Student: The target is UPF0102 protein HKN26_04620, from Acidimicrobiia: MLQHPPSPETAHAPHRHNQRLGEWGEGRAVRWYRKRGYRILDRNWRSGRHGELDLVVERRGTVVFAEVKTRTSTRYGQPIEAVTEAKAHRIRRLGARWLRAHAVYARSVRYDVVAIVGPRLEVHEDVF

The starting antibody Fv, numbered sequentially along each chain, is: VH: EVQLVQSGAEVKKPGESLKISCKGSGYDFTRYPIGWVRQMPGKGLEWMGIINPKFSLIRYSPSFQGQVTISADKSITTAYLQWSSLKASDTAMYYCARLDDNGMPAVLYLWGQGTLVTVSS VL: DIVMTQTPLSSPVTLGQPASISCRSSQSLDDGYGGQVLSWLQQRPGQPPRLLIYEASNRASGVPDRFSGSGAGTDFTLKISRVEAEDVGVYYCMQNLVYPITFGGGTKVEIK

Modelled complex:
Amino acid sequence: MLQHPPSPETAHAPHRHNQRLGEWGEGRAVRWYRKRGYRILDRNWRSGRHGELDLVVERRGTVVFAEVKTRTSTRYGQPIEAVTEAKAHRIRRLGARWLRAHAVYARSVRYDVVAIVGPRLEVHEDVF
Amino acid sequence: EVQLVQSGAEVKKPGESLKISCKGSGYDFTRYPIGWVRQMPGKGLEWMGIINPKFSLIRYSPSFQGQVTISADKSITTAYLQWSSLKASDTAMYYCARLDDNGMPAVLYLWGQGTLVTVSS
Amino acid sequence: DIVMTQTPLSSPVTLGQPASISCRSSQSLDDGYGGQVLSWLQQRPGQPPRLLIYEASNRASGVPDRFSGSGAGTDFTLKISRVEAEDVGVYYCMQNLVYPITFGGGTKVEIK
């Protein structure tokens, strides 16, 4: 059920529930980009111990590295956390490494955050 | 037993066509790009181009754009380098190499054994 | 394109003695994030190239510790602390910071 977050009843342990929630959120992010003409180049790409890129998409020579942040819901007024400067630096480094590892030419590069809280999805383009 | 195995040596005349192969085994072929490197007799290494089979993306070195064709067939895990009309100056050893991302940065860790192409009248 | 210049062109070395190979790039190979995108390859006679060093100083799997790499920016060095007979061959630096990938002209290490 990609349109609805997985329920606690379908996940026997918190670790497995969080994994399913992340996969559900990534699925929604993928659909959002595809609907807007983006091609999905990669998902959950890991570069050894340097970290992971959640989603890599491309349209008309612009390669976008998107961080996907997913919650089932938040307690009153709790916002989705902004990407820290340290994490932004790491994502930029991973993005450069991804382009080299895949021999992809990017006319431009963009970094997005996809914030998903329950049914609500917001894409914050070019935010770091 | 991860390996790249190239097709055998070729002896050709100028003007003939040629397609040489590089078969990847023991790994997910679509996970890694395959590049081609030329080494002319007694000379150094030259990057020719690369194919990313996952995206069907090909990128040529400017020096080789329009001179060769790079392709792949995922169903038999094989990359190809092809000439429509060979020249004597194409006499060289040709290597394929896999662009690994296991530990950064992307490096040429896995190499084929090479294919010697001799073009003479 | 980034030009890679190696010196010397030939390095005859007595068995057991050190060898030192220099590579200079026409632009910095610093990726802006703490990495140096420079590799060293070894090509023994009649063999394909073999990765020795990546990111300027990291030995690839199975490479003996007599090989070491150093440097940053535009200046890089490969050292062999004690040359053995099996080290005969041509050594290349390679950059993959910016496409196209470019190689140095090579340094031949031989036993005198």
């Amino acid at each position: 059920m990609l349109q609805h977050p997985p329920s606690p009843e379908t996940a026997h342990a918190p670790h497995r529930h969080n994994q399913r929630l992340g996969e559900w959120g990534e699925g929604r992010a993928v659909r959002w980009y595809r609907k807007r003409g983006y091609r999905i180049l990669d998902r959950n790409w890991r570069s050894g111990r340097h970290g992971e890129l959640d989603l890599v998409v491309e349209r008309r020579g612009t390669v976008v590295f998107a961080e996907v942040k997913t919650r089932t819901s938040t307690r009153y007024g709790q916002p989705i956390e902004a990407v820290t400067e340290a994490k932004a630096h790491r994502i930029r480094r991973l993005g450069a490494r991804w382009l080299r590892a895949h021999a992809v030419y990017a006319r431009s590069v963009r970094y997005d955050v996809v914030a998903i809280v329950g049914p609500r999805l917001e894409v914050h383009e070019d935010v770091f | 037993e991860v390996q790249l195995v190239q097709s055998g040596a070729e002896v050709k005349k100028p003007g003939e066509s040629l397609k040489i192969s590089c078969k990847g085994s023991g790994y997910d072929f679509t996970r890694y790009p395959i590049g081609w490197v030329r080494q002319m007799p007694g000379k150094g290494l030259e990057w020719m181009g690369i194919i990313n089979p996952k995206f069907s993306l090909i990128r040529y070195s400017p020096s080789f754009q329009g001179q060769v064709t790079i392709s792949a067939d995922k169903s038999i895990t094989t990359a190809y380098l092809q000439w429509s009309s060979l020249k004597a100056s194409d006499t060289a050893m040709y290597y394929c190499a896999r662009l690994d991302d296991n530990g950064m940065p992307a490096v040429l860790y896995l190499w084929g054994q090479g294919t010697l192409v001799t073009v003479s009248s | 394109d980034i030009v890679m210049t190696q010196t010397p062109l030939s390095s005859p070395v007595t068995l057991g003695q050190p060898a030192s190979i220099s590579c200079r790039s026409s632009q910095s190979l610093d990726d802006g994030y703490g990495g140096q995108v420079l590799s060293w390859l070894q090509q023994r006679p009649g063999q394909p190239p073999r990765l020795l060093i990546y990111e300027a100083s990291n030995r690839a799997s199975g490479v003996p510790d007599r090989f070491s790499g150093s440097g940053a920016g535009t200046d890089f060095t490969l050292k062999i602390s004690r040359v053995e007979a099996e080290d005969v061959g041509v050594y290349y630096c390679m950059q993959n910071l910016v496409y196209p990938i470019t190689f140095g002209g090579g340094t031949k290490v031989e036993i005198k």

Tutor: All the structures and outcomes we discuss are computed predictions, and none comes from an experiment.

Student: What happens with heavy phenylalanine 55 to tyrosine, light tyrosine 33 to asparagine and light tyrosine 99 to valine together?

Tutor: That mutant scores below the starting design, which remains our reference, the best so far. Heavy Tyr55 adds a hydrogen bond to the backbone of target Leu41. However, light Tyr33 lies against target His89, Arg92 and Arg93, whereas asparagine reaches only Arg93. Light Val99 gives up the tyrosine's contacts with target Arg100 and Ala103. Losing these rings may outweigh the new bond, though the mutations aren't separated.

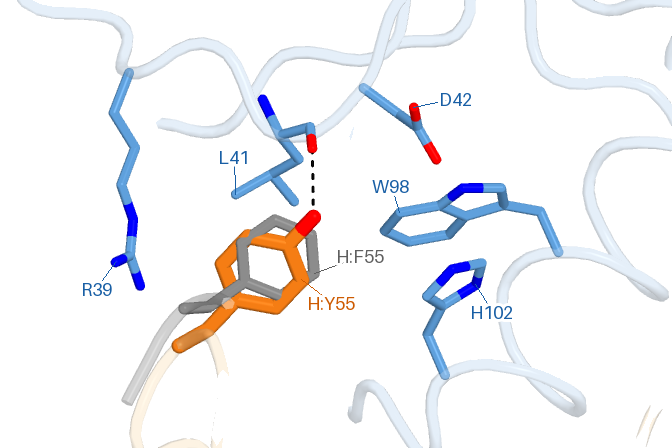
Heavy phenylalanine 55 (gray) to tyrosine (orange), with target residues including Leu41 and Trp98 in blue. Only one of the repeated predictions is pictured each time, with dashes for its possible hydrogen bonds; the text goes by what most predictions agree on, which may be fewer bonds.

Student: And light glycine 35 to aspartate?

Tutor: It scores above the reference and takes its place. Glycine has no lasting contact, while aspartate forms salt bridges with target Arg93, Arg97 and Arg100. These arginines sit on successive helical turns, so the likely benefit is a negative charge facing a positive stripe.

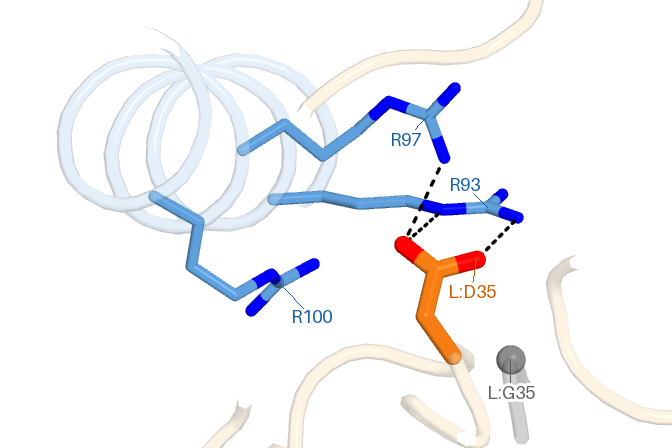
Light glycine 35 to aspartate, with target Arg93, Arg97 and Arg100.

Student: What about light tyrosine 33 to tryptophan?

Tutor: This scores below the new reference. The larger ring keeps target Arg92 and Arg93 but trades Ala96 for His89. Nearby, light Asp35 loses its salt bridge to target Arg100, suggesting that the bulk disturbs the loop's fit.

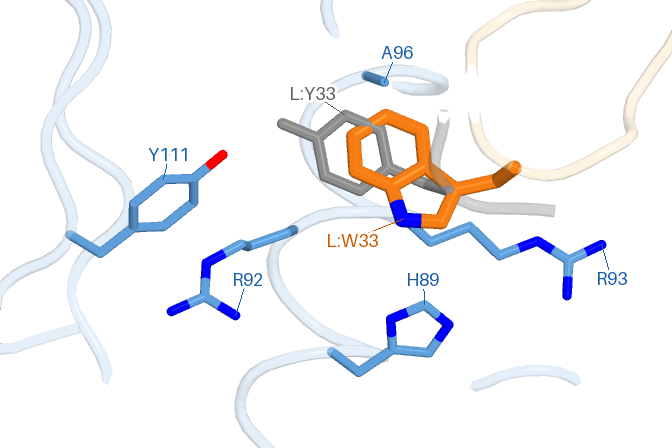
Light tyrosine 33 to tryptophan, with target His89, Arg92, Arg93 and Ala96.

Student: How does heavy phenylalanine 55 to leucine fare?

Tutor: Leucine scores above the reference and is carried forward with light Asp35. Phenylalanine touches target Leu41, Trp98 and Val104, and leucine keeps only Leu41. A smaller hydrophobic group may sit more comfortably here, but the contacts alone don't explain the gain.

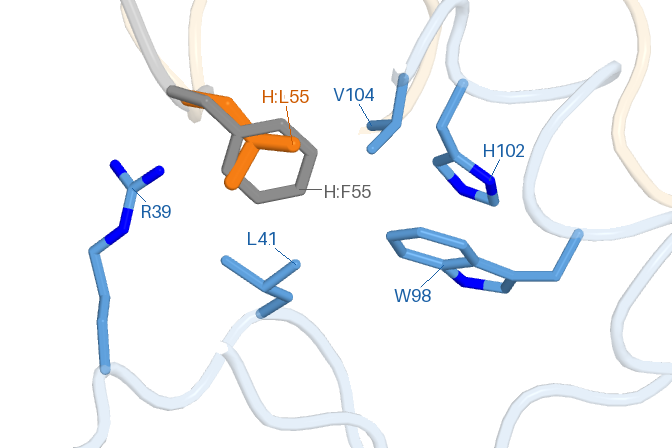
Heavy phenylalanine 55 to leucine, with target Leu41, Trp98 and Val104.

Student: Take heavy arginine 59 to tryptophan, light glutamate 55 to glutamine and light asparagine 96 to aspartate.

Tutor: Together they score far below the reference. Heavy Trp59 keeps the hydrogen bond to target Ala103's backbone and leans on Tyr105, while light residue 96 only grazes target Arg100 either way. Neutral light Gln55 loses the salt bridge to target Arg97, and heavy Asp101 lets go of target Trp45. The missing charge pair is a plausible cause, but it isn't isolated.

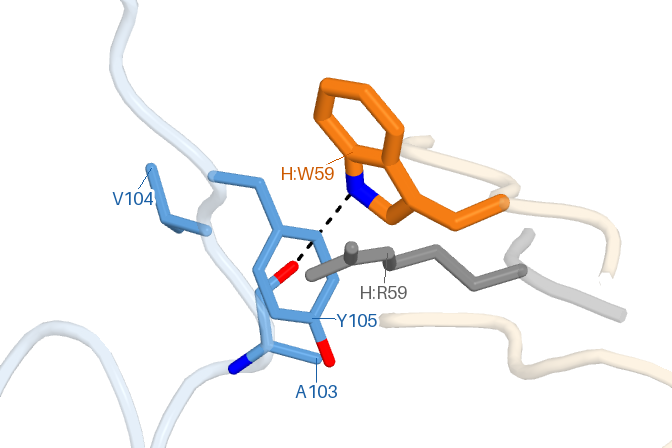
Heavy arginine 59 to tryptophan, with target Ala103, Val104 and Tyr105.

Student: Heavy proline 33 to alanine?

Tutor: The mutant scores below the reference. Proline rests against target His102, whereas alanine merely brushes Ala101. The ring probably supplies both a snug nonpolar surface and some backbone rigidity.

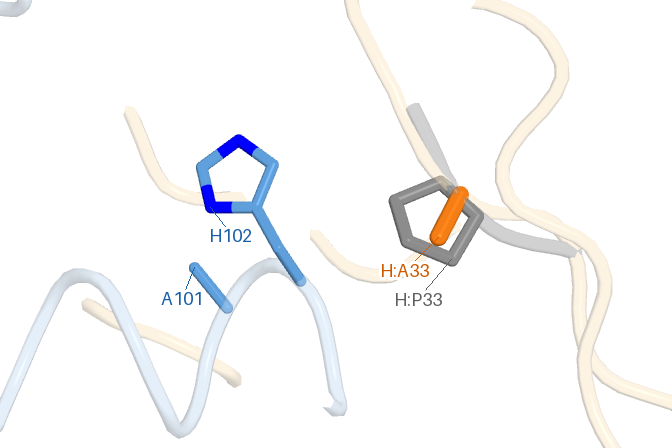
Heavy proline 33 to alanine, with target Ala101 and His102.

Student: What does heavy alanine 106 to glycine do?

Tutor: It scores about level with the reference, which stays. Removing the methyl group loosens packing against target Arg100 and Ala101, but heavy Asn102 gains a hydrogen bond from its backbone to target Ser47. Those effects may cancel.

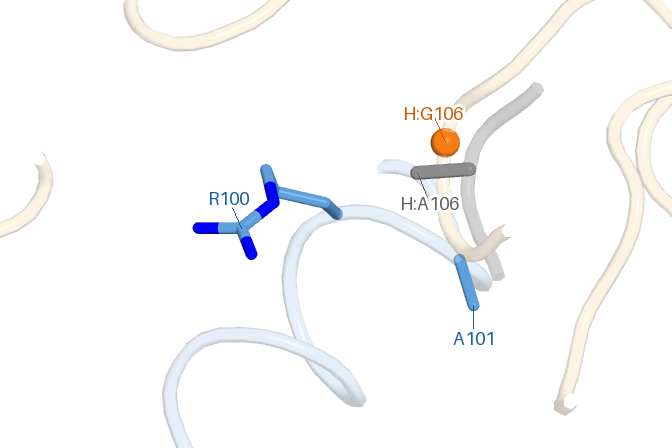
Heavy alanine 106 to glycine, with target Arg100 and Ala101.

Student: And, all in the heavy chain, arginine 31 to isoleucine, leucine 57 to valine and aspartate 101 to histidine?

Tutor: They roughly tie with the reference and aren't kept. Heavy residue 31 is peripheral in both forms, and the shorter Val57 loses target Val104. Heavy His101 preserves the hydrogen bond to target Trp45 and adds packing against Ala101 and His102, perhaps offsetting that loss.

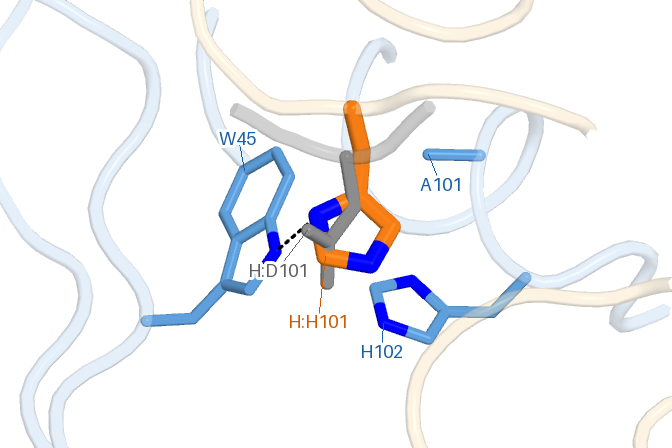
Heavy aspartate 101 to histidine, with target Trp45, Ala101 and His102.

Student: How about light asparagine 96 to phenylalanine?

Tutor: Phenylalanine scores below the reference. Both side chains scarcely reach target Arg100, so the contacts offer no clear reason.

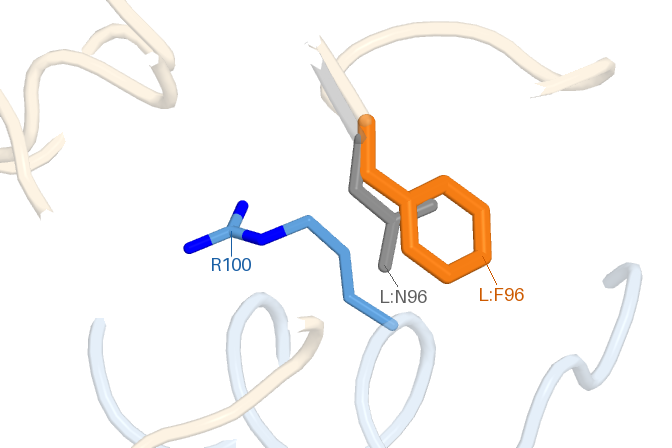
Light asparagine 96 to phenylalanine, with target Arg100.

Student: Suppose that same mutation accompanies heavy proline 33 to tyrosine and heavy asparagine 52 to leucine.

Tutor: The combination scores far below the reference. Its placement on the target is too uncertain to describe new contacts. In the reference, heavy Pro33 touches target His102 and heavy Asn52 hydrogen-bonds to that residue's backbone. Leucine's side chain cannot make that bond, and tyrosine might crowd the site, but light Phe96 is already unfavorable alone.

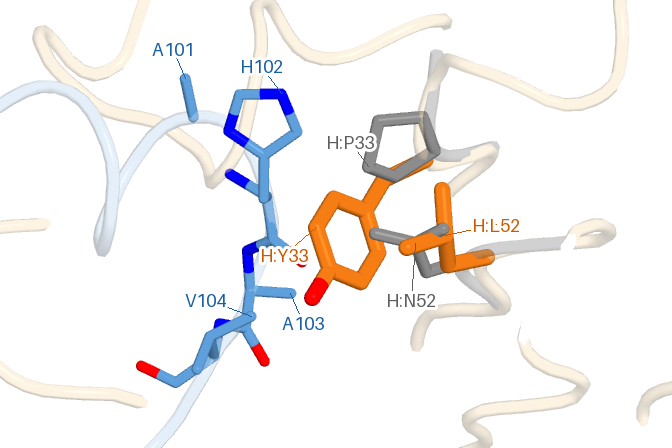
Heavy proline 33 to tyrosine and asparagine 52 to leucine, overlaid on the reference pose beside target Ala101, His102, Ala103 and Val104.

Student: What of heavy asparagine 52 to glycine, leucine 57 to asparagine and proline 105 to leucine?

Tutor: This mutant also scores far below the reference. Heavy Gly52 loses the bond to target His102's backbone. Heavy Asn57 bonds there instead, but abandons leucine's packing against target Val104. Heavy Leu105 still meets target Arg97. Lost packing and looser loops could both contribute, though no single mutation can be blamed.

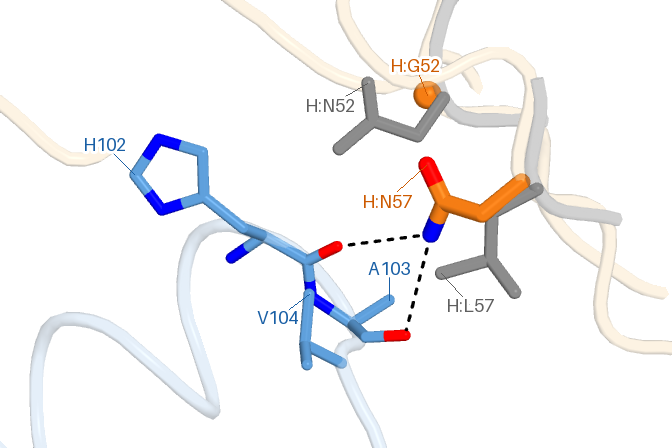
Heavy leucine 57 to asparagine and asparagine 52 to glycine, with target His102, Ala103 and Val104.

Student: And heavy proline 105 to alanine alone?

Tutor: It scores about the same as the reference, so proline stays. Either residue lies against target Arg97, suggesting that this contact doesn't require the ring.

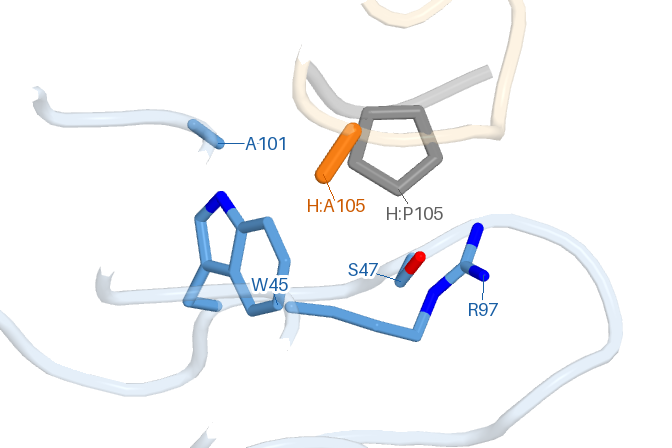
Heavy proline 105 to alanine, with target Trp45, Ser47, Arg97 and Ala101.

Student: How do heavy aspartate 100 to glycine, glycine 103 to aspartate and alanine 106 to glycine do together?

Tutor: They score above the reference, and all are kept. Heavy residue 100 has no stable contact before or after. Where heavy Gly103 only skims the target, Asp103 hydrogen-bonds to the backbone of target Gly48 and, through its own backbone, to Arg97. Heavy Asn102 takes over target Trp45 from heavy Asp101 and also bonds to target Arg46's backbone. Heavy Gly106 again loosens contact with target Arg100 and Ala101. Since it changes little alone, the gain probably involves the other mutations, perhaps with the glycines letting the loop resettle.

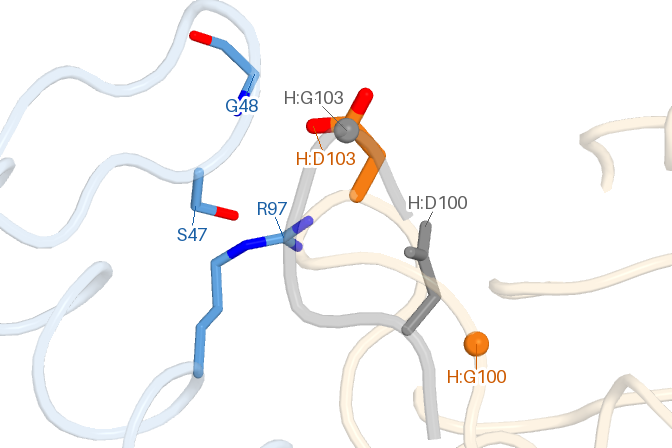
Heavy glycine 103 to aspartate and aspartate 100 to glycine, with target Ser47, Gly48 and Arg97.

Student: What about heavy leucine 99 to isoleucine?

Tutor: The mutant scores on a par with the reference and isn't adopted. Leucine only fringes target Arg100 and Ala101, and isoleucine just Ala101, so little seems to depend on the branching.

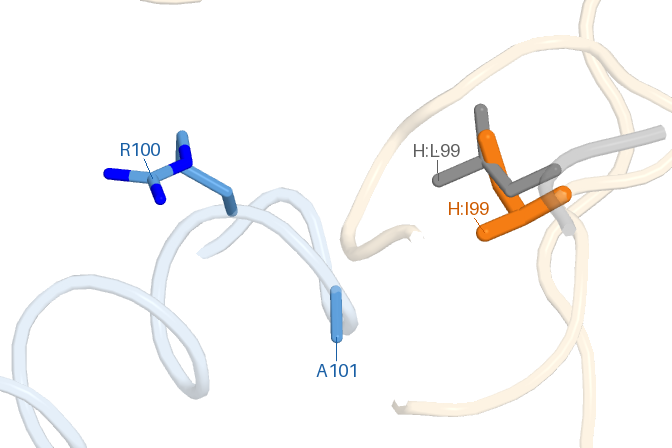
Heavy leucine 99 to isoleucine, with target Arg100 and Ala101.

Student: Which design is best overall?

Tutor: The one carrying light Asp35 with heavy Leu55, Gly100, Asp103 and Gly106. It scores far above the start, and its interface is predicted with confidence. Its sequence is: VH: EVQLVQSGAEVKKPGESLKISCKGSGYDFTRYPIGWVRQMPGKGLEWMGIINPKLSLIRYSPSFQGQVTISADKSITTAYLQWSSLKASDTAMYYCARLGDNDMPGVLYLWGQGTLVTVSS VL: DIVMTQTPLSSPVTLGQPASISCRSSQSLDDGYGDQVLSWLQQRPGQPPRLLIYEASNRASGVPDRFSGSGAGTDFTLKISRVEAEDVGVYYCMQNLVYPITFGGGTKVEIK

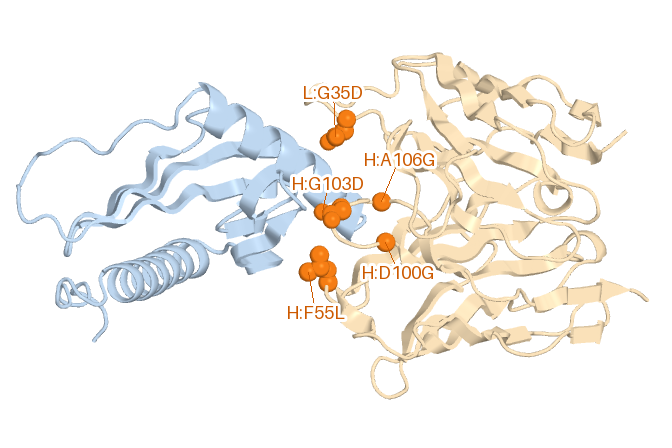
The final complex, with the target pale blue, the binder pale orange and side chains that differ from the start as orange spheres.

Student: So what does this target want from a binder?

Tutor: The predictions favor acidic side chains at light 31, 35 and 55, facing target Arg93, Arg97 and Arg100, with the clearest evidence for light Asp35. Beside them, light 33 does better as tyrosine than tryptophan.

On the heavy chain, they favor leucine at 55 against target Leu41, and proline at 33 with a hydrogen-bonding asparagine at 52 around target His102. Polar heavy Asn102 and Asp103, in a loop with glycines at 100 and 106, suit the target stretch from Trp45 to Gly48. Support for that loop and for heavy Asn52 comes from combined mutations.

They disfavor alanine at heavy 33 and phenylalanine at light 96, along with combinations that remove the light chain's contacting tyrosines, neutralize light Glu55 or replace heavy Asn52.